Researcher: The target is a bacteriocin immunity protein from Weissella ceti, possibly just one domain of it, and the starting binder is a nanobody.

Target sequence: MKTEDVLTLIQESALGLDTKQYPNLAQIFITFYAEKDKNIQGALARLNYALGQYQWDNQFKGPDFISKIRLSIKQVQNVRHGVGMSAAMLPIWFGH

Starting nanobody: EVQLVESGGGLVQAGGSLRLSCVASGITLTDDFNAWYRQPPGNERDWVATIKGDRTKYADSVKGRFTVSRDNAKNTLYLQMNSLEPEDTATYYCWDDDNDIWGQGTLVTVSS

In silico complex, binder last:
Amino acid sequence: MKTEDVLTLIQESALGLDTKQYPNLAQIFITFYAEKDKNIQGALARLNYALGQYQWDNQFKGPDFISKIRLSIKQVQNVRHGVGMSAAMLPIWFGH
Amino acid sequence: EVQLVESGGGLVQAGGSLRLSCVASGITLTDDFNAWYRQPPGNERDWVATIKGDRTKYADSVKGRFTVSRDNAKNTLYLQMNSLEPEDTATYYCWDDDNDIWGQGTLVTVSS
Repeated sequence: MKTEDVLTLIQESALGLDTKQYPNLAQIFITFYAEKDKNIQGALARLNYALGQYQWDNQFKGPDFISKIRLSIKQVQNVRHGVGMSAAMLPIWFGH
Repeated sequence: EVQLVESGGGLVQAGGSLRLSCVASGITLTDDFNAWYRQPPGNERDWVATIKGDRTKYADSVKGRFTVSRDNAKNTLYLQMNSLEPEDTATYYCWDDDNDIWGQGTLVTVSS
């Protein structure tokens, strides 16, 4: 999965969101779009964190796209363990 | 080859207890979110409990009766269900956040 595919999923999810029903989730997307052009990898990592915190705070209720966005970000940033990928594939988000 | 397999469901009288297991294979359960959901007959899938690291969270309807836990050595998620009520009758599913995968479910039937 490429970063472009993740951005497409995020855009489709945000366009379909009922912002009156989900104002806090809408704000999470607004923050992502404000940051993405300066540092896309940092913005994706922060989006993943914010969506996870939203799930925790909302008893894991909410739109189905939350889990799919979070999975897509993890795949692009190679933050998952136990997947059959080579140890030589170092994620670029390991920057210090 | 990546899968979650639930077990431990069955028929139990109201007030009884069951322990559900969810064994992961092809992946390692991490300290990220793992959860139990349930789908009552003819209804939508409902969230039951989540574990992340040492922290747990429960739906109000099960708080105090159900306990979620994880055994890293066995790569297994558990749900201890006590003081079962007929309203707990459902197919129970485990979920892994890292991979967004679900088990096939285990049926729990609580008779009055």

Which site are we considering?

Modeller: A helical surface of the target running from Gly52 to Lys74, with loop residues such as Phe60 and Phe94. Numbering is sequential along each chain, including the nanobody. All structures and changes in binding here are computed, not measured. The starting design has no reliable placement on the target.

Researcher: Will the target be bound less tightly after changing the nanobody's Trp95 to Asp, in CDR3?

Modeller: No, about equally tightly, by prediction. The mutant does find a pose, with Asp95 forming a salt bridge to the target's Lys74, but that brings no clear gain. Trp95 stays.

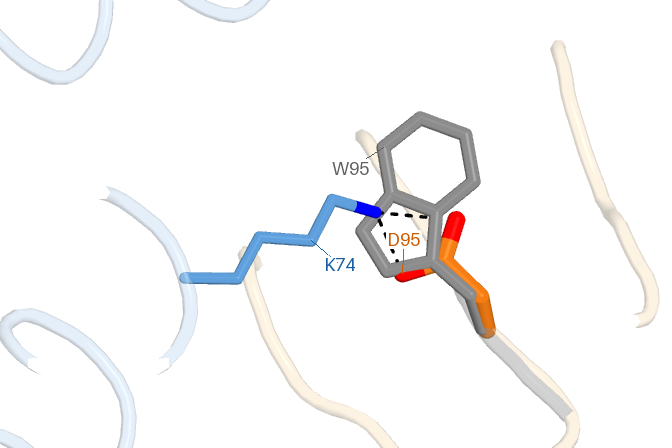
Trp95 to Asp near Lys74, with the old binder laid onto the new pose, the old side chain gray, the new one orange and target residues blue. Each close-up shows one of several predicted models, with close polar atoms joined by dashes; the text counts only contacts that most of the models share.

Researcher: What would Trp95 to His do to target engagement?

Modeller: Probably little. With either ring the binder's placement is uncertain, so there are no contacts to compare. We keep the starting design.

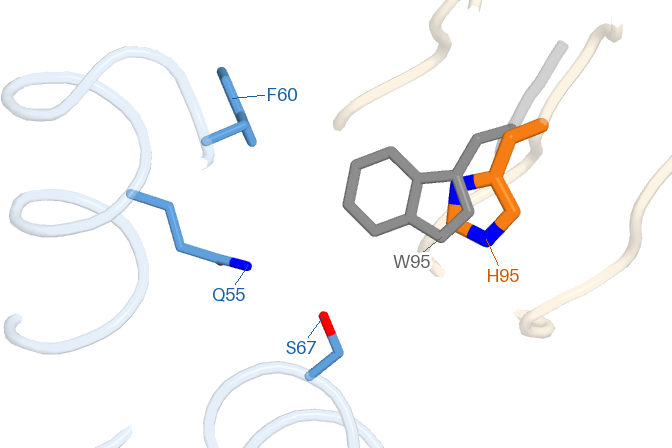
Trp95 to His, with the target's Gln55, Phe60 and Ser67.

Researcher: Do Ile27 to Tyr and Asp32 to Tyr in CDR1, plus Asn99 to Tyr in CDR3, make the binder stick better?

Modeller: No, predicted binding gets worse. The added aromatic rings yield no settled pose, and no single substitution can be blamed. All are dropped.

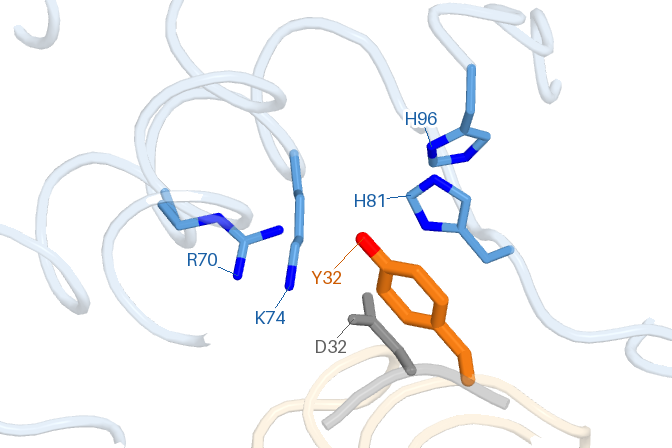
Asp32 to Tyr, with the target's Arg70, Lys74, His81 and His96.

Researcher: Is the Asn99 to Arg mutant a poorer binder than the starting design?

Modeller: No, it is predicted to be better. A credible pose appears, in which Arg99 just grazes the target's Leu71. So light a contact hardly explains the gain. This becomes the working design.

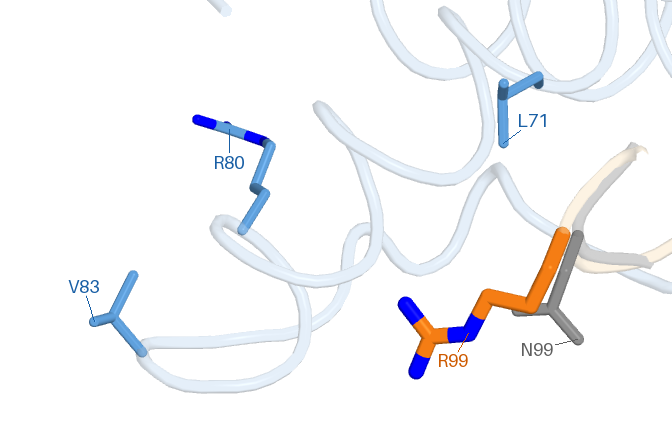
Asn99 to Arg, with the target's Leu71, Arg80 and Val83.

Researcher: Does Arg55 to Lys, in CDR2, loosen the hold?

Modeller: Yes, the predicted hold is looser. Arg55 lies against the target's Trp56, and with lysine the pose becomes uncertain. The charge is unchanged, so arginine's flat tip may suit that ring better in this particular design. Arg55 stays.

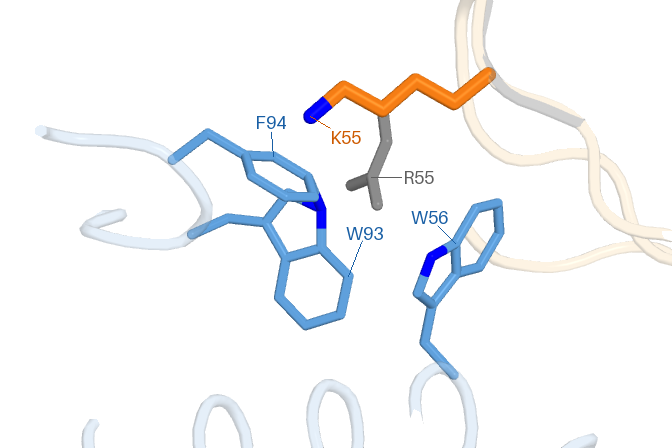
Arg55 to Lys near the target's Trp56, Trp93 and Phe94, with the mutant laid onto the earlier pose.

Researcher: What should we expect from Arg55 to Val with Arg99 to Leu?

Modeller: Probably much weaker engagement. The arginines touch the target's Trp56 and Leu71 respectively, and without them no dependable pose remains. Both replacements are shorter and uncharged, so lost reach or charge could matter, but their effects cannot be separated. Neither is kept.

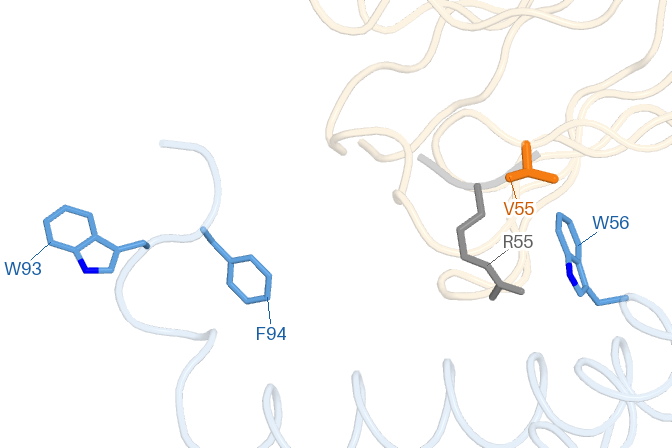
Arg55 to Val, with the target's Trp56, Trp93 and Phe94.

Researcher: Does Phe33 to Ser in CDR1, together with Arg99 to Phe, improve binding?

Modeller: No, predicted binding is far worse. Phe33 nestles among the target's Gly52, Trp56, Phe60 and Trp93, while the mutant cannot be placed reliably. A small polar serine would leave that aromatic patch uncovered, though losing Arg99 may also contribute. The working design stands.

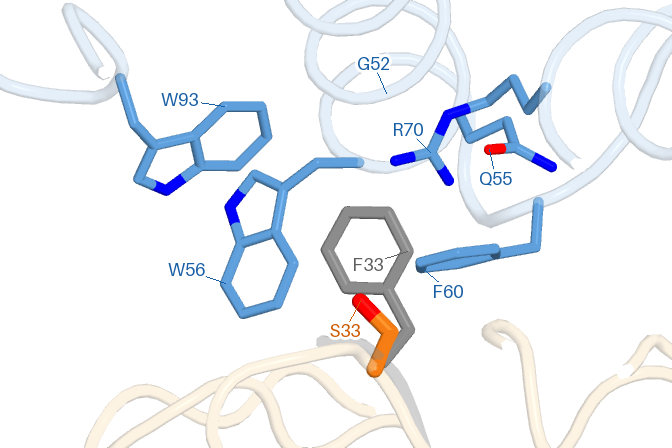
Phe33 to Ser near the target's Gly52, Trp56, Phe60 and Trp93, with the mutant laid onto the earlier pose.

Researcher: Is the CDR2 mutant Lys52 to Tyr a poorer binder than the working design?

Modeller: Yes, it is expected to be poorer. Lys52 rests on the target's Trp93, and with tyrosine the placement is in doubt. A rigid ring may fit less easily among the current neighbors than a flexible chain. Lys52 stays.

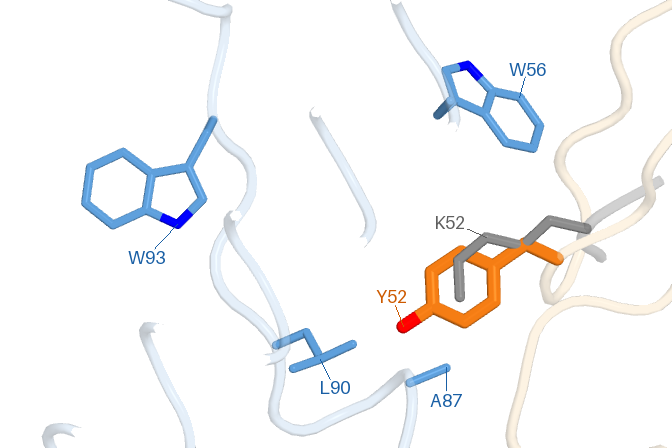
Lys52 to Tyr, with the target's Trp56, Ala87, Leu90 and Trp93.

Researcher: Will the target be held less tightly with Lys52 to Tyr and Arg55 to Lys together?

Modeller: No, more tightly, the predictions say, although each alone is unfavorable. Position 52 switches from the target's Trp93 to Trp56, and Lys55 packs on Trp56 as arginine did. The binder's Asp100 also gains a hydrogen bond to the target's Ser67. Perhaps lysine's slimmer tip lets tyrosine share the tryptophan. Both enter the working design.

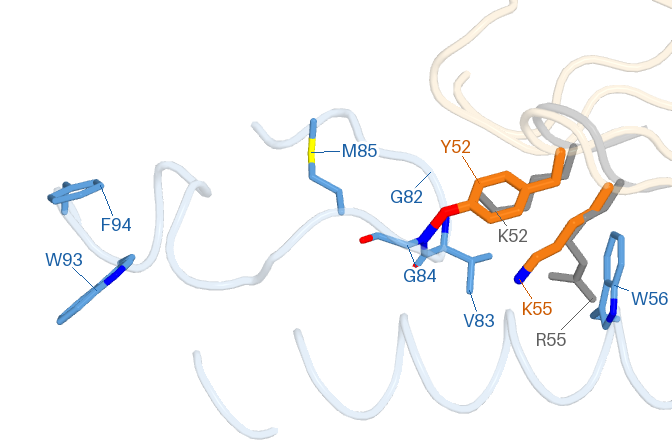
Lys52 to Tyr and Arg55 to Lys, with the target's Trp56, Met85, Trp93 and Phe94.

Researcher: What follows from Asn34 to Thr in CDR1, with Asp97 to Gln and Asp98 to Ser in CDR3?

Modeller: Probably much stronger engagement, with a shifted pose. Asp97 has salt bridges to the target's Arg70 and Lys74, and both aspartates bond to Lys74 through the backbone. Gln97 instead hydrogen-bonds to the target's Gln55 and the backbone of Ser67, and packs against Ser67 and Arg70. Ser98 only brushes Leu71 and Lys74, and position 34 has no steady contact either way.

The binder's Phe33 now reaches the target's Phe94, while Tyr52 leaves Trp56. This mutant cannot apportion the credit, and all three substitutions carry forward.

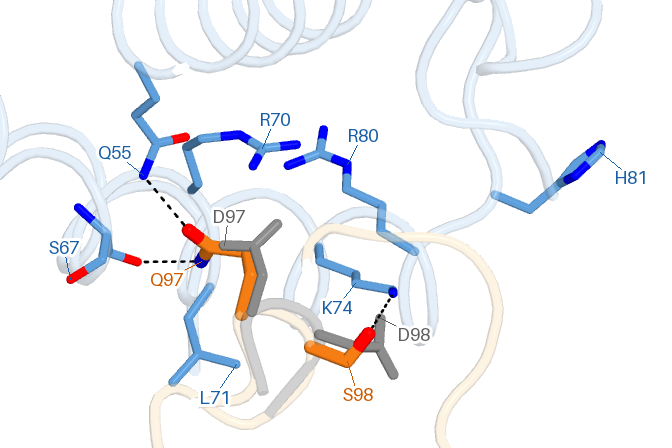
Asp97 to Gln and Asp98 to Ser, with the target's Gln55, Ser67, Arg70, Leu71 and Lys74.

Researcher: Does reverting only Gln97 to Asp make the binder stick better?

Modeller: No, modelled binding becomes far worse. The salt bridges to the target's Arg70 and Lys74 return, but glutamine's contacts with Gln55 and Ser67 go. The binder also loses Asp32's salt bridge to Arg70, Tyr37's hydrogen bond to the Phe60 backbone and Asp100's packing on Ser67.

This isolates Gln97 as important, and it stays. Its longer amide, which can both donate and accept hydrogen bonds, seems to support a better overall fit.

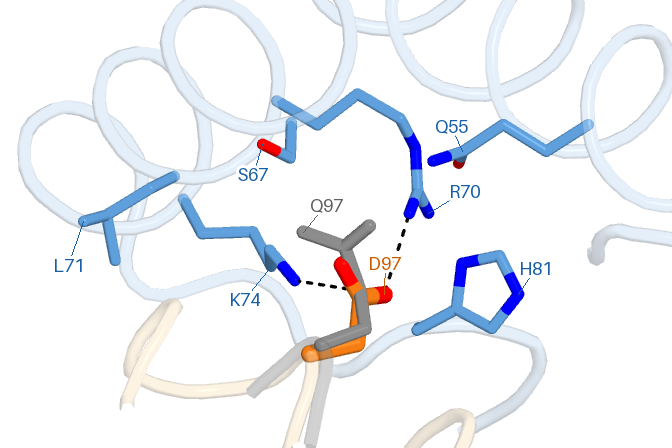
Gln97 to Asp, with the target's Gln55, Ser67, Arg70 and Lys74.

Researcher: Is a mutant combining Gln97 to Asp, Ser98 to Asp and Arg99 to Tyr a poorer binder?

Modeller: Yes, far poorer in the prediction. Gln97's hydrogen bonds and the light contacts of Ser98 and Arg99 with the target's Leu71 give way to an uncertain pose. Losing glutamine could be reason enough, so this says little about the other two. None is kept.

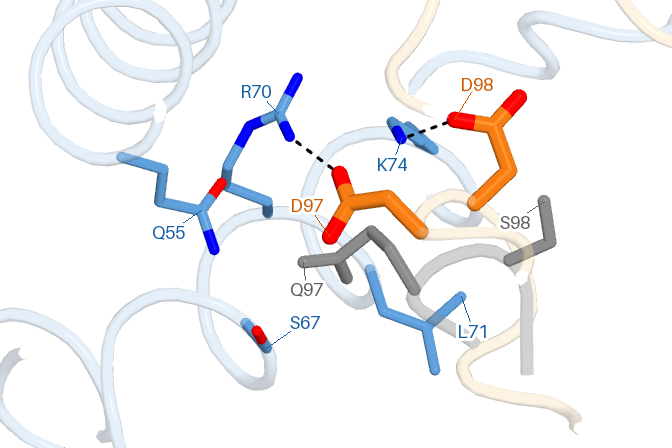
Gln97 to Asp and Ser98 to Asp, with the target's Gln55, Ser67, Arg70, Leu71 and Lys74.

Researcher: Will the grip loosen with Asp31 to Asn in CDR1, Tyr52 to Ala and Gln97 to Ser?

Modeller: Yes, the computed grip is much looser. Asn31 touches the target's Phe94, where aspartate has no steady partner. But Tyr52's packing on Phe94 gives way to alanine against Trp93, and Ser97 makes only a backbone hydrogen bond with Lys74. Serine is plausibly too short to do glutamine's job, though any of the three could contribute. The working design is unchanged.

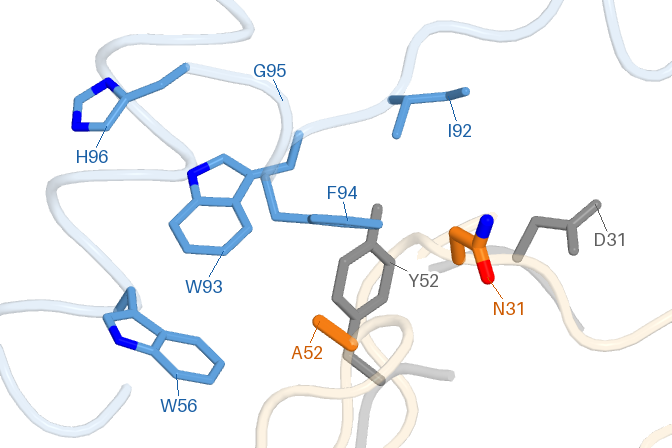
Tyr52 to Ala and Asp31 to Asn, with the target's Trp56, Trp93 and Phe94.

Researcher: How would Asp31 to Asn with Trp95 to His affect engagement?

Modeller: It would probably be much weaker, and no trustworthy pose emerges. Trp95 now packs against the target's Phe60, which a smaller, more polar histidine may cover poorly. That substitution makes no difference in the starting design, but there it has no settled interface to disturb. Asn31 may share the blame, and both are dropped.

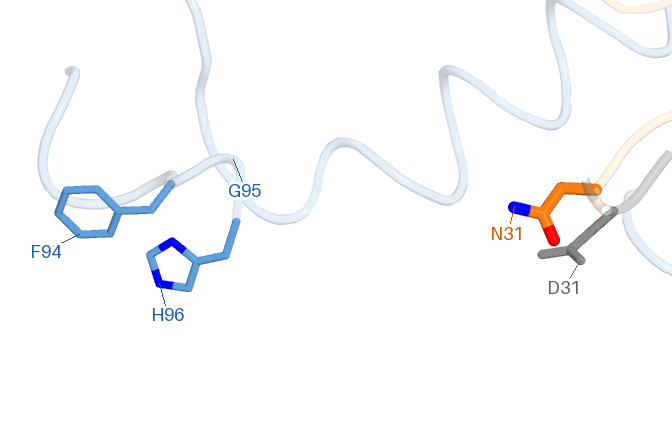
Asp31 to Asn, with the target's Phe94, Gly95 and His96.

Researcher: Does Thr56 to Leu, in CDR2, help it stick?

Modeller: No, predicted binding stays roughly where it was. Either side chain only skims the target's Trp56, so the extra hydrophobic bulk apparently finds little to cover. Thr56 stays.

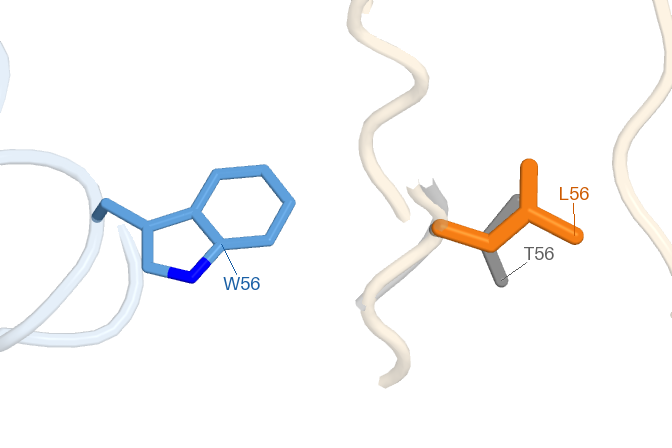
Thr56 to Leu, with the target's Trp56.

Researcher: Is the Asp31 to Tyr mutant a poorer binder than the working design?

Modeller: Yes, it is predicted to be far poorer, and it has no secure pose. Asp31 makes no lasting target contact, so the contacts do not explain this. Its charge or its influence on the loop's shape might matter. Asp31 stays.

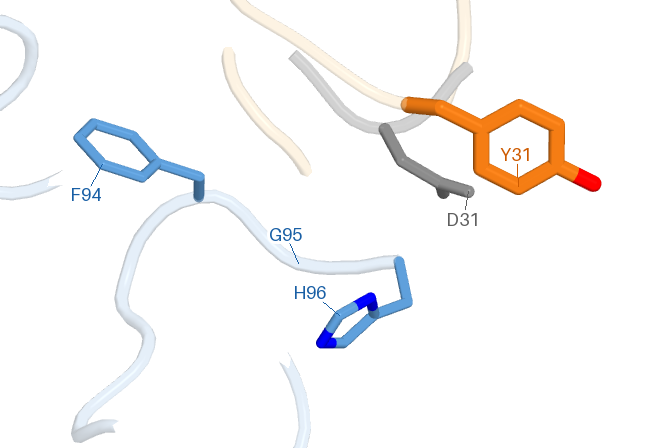
Asp31 to Tyr near the target's Phe94, Gly95 and His96, with the mutant laid onto the earlier pose.

Researcher: Which design is best overall?

Modeller: The one carrying Asn34 to Thr, Lys52 to Tyr, Arg55 to Lys, Asp97 to Gln, Asp98 to Ser and Asn99 to Arg. It has a confidently modelled interface and is predicted to bind far better than the start.

Final sequence: EVQLVESGGGLVQAGGSLRLSCVASGITLTDDFTAWYRQPPGNERDWVATIYGDKTKYADSVKGRFTVSRDNAKNTLYLQMNSLEPEDTATYYCWDQSRDIWGQGTLVTVSS

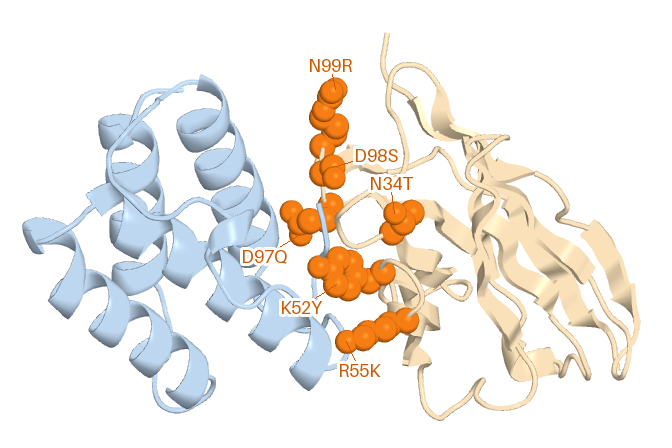
The whole final complex, with the target pale blue, the binder pale orange and side chains that differ from the start as orange spheres.

Researcher: What does this target want from a binder?

Modeller: The predictions favor broad cover of its aromatic residues. The binder's Phe33 packs against the target's Gly52, Gln55, Trp56, Phe60 and Phe94. Binder residues Trp47, Thr50 and Trp95 also cover Phe60, Tyr52 meets Phe94, and Lys55 and Lys57 lay their long chains against Trp56. Tyr37 and Lys57 add hydrogen bonds to the target's backbone.

On the polar side, they favor a neutral glutamine at binder position 97, linking the target's Gln55 and Ser67. Acidic side chains fit at 32 and 100, pairing with the target's Arg70 and Ser67 respectively. Arg99 and Asp31 are worth keeping, though their contacts do not show why.

The predictions argue against aspartate at 97, despite its salt bridges, and against tyrosine at 31. Shrinking Phe33 or Trp95 in an established interface looks risky, although that evidence comes from combined substitutions. Positions 52 and 55 are best chosen as a pair, since tyrosine and lysine are favored there only together.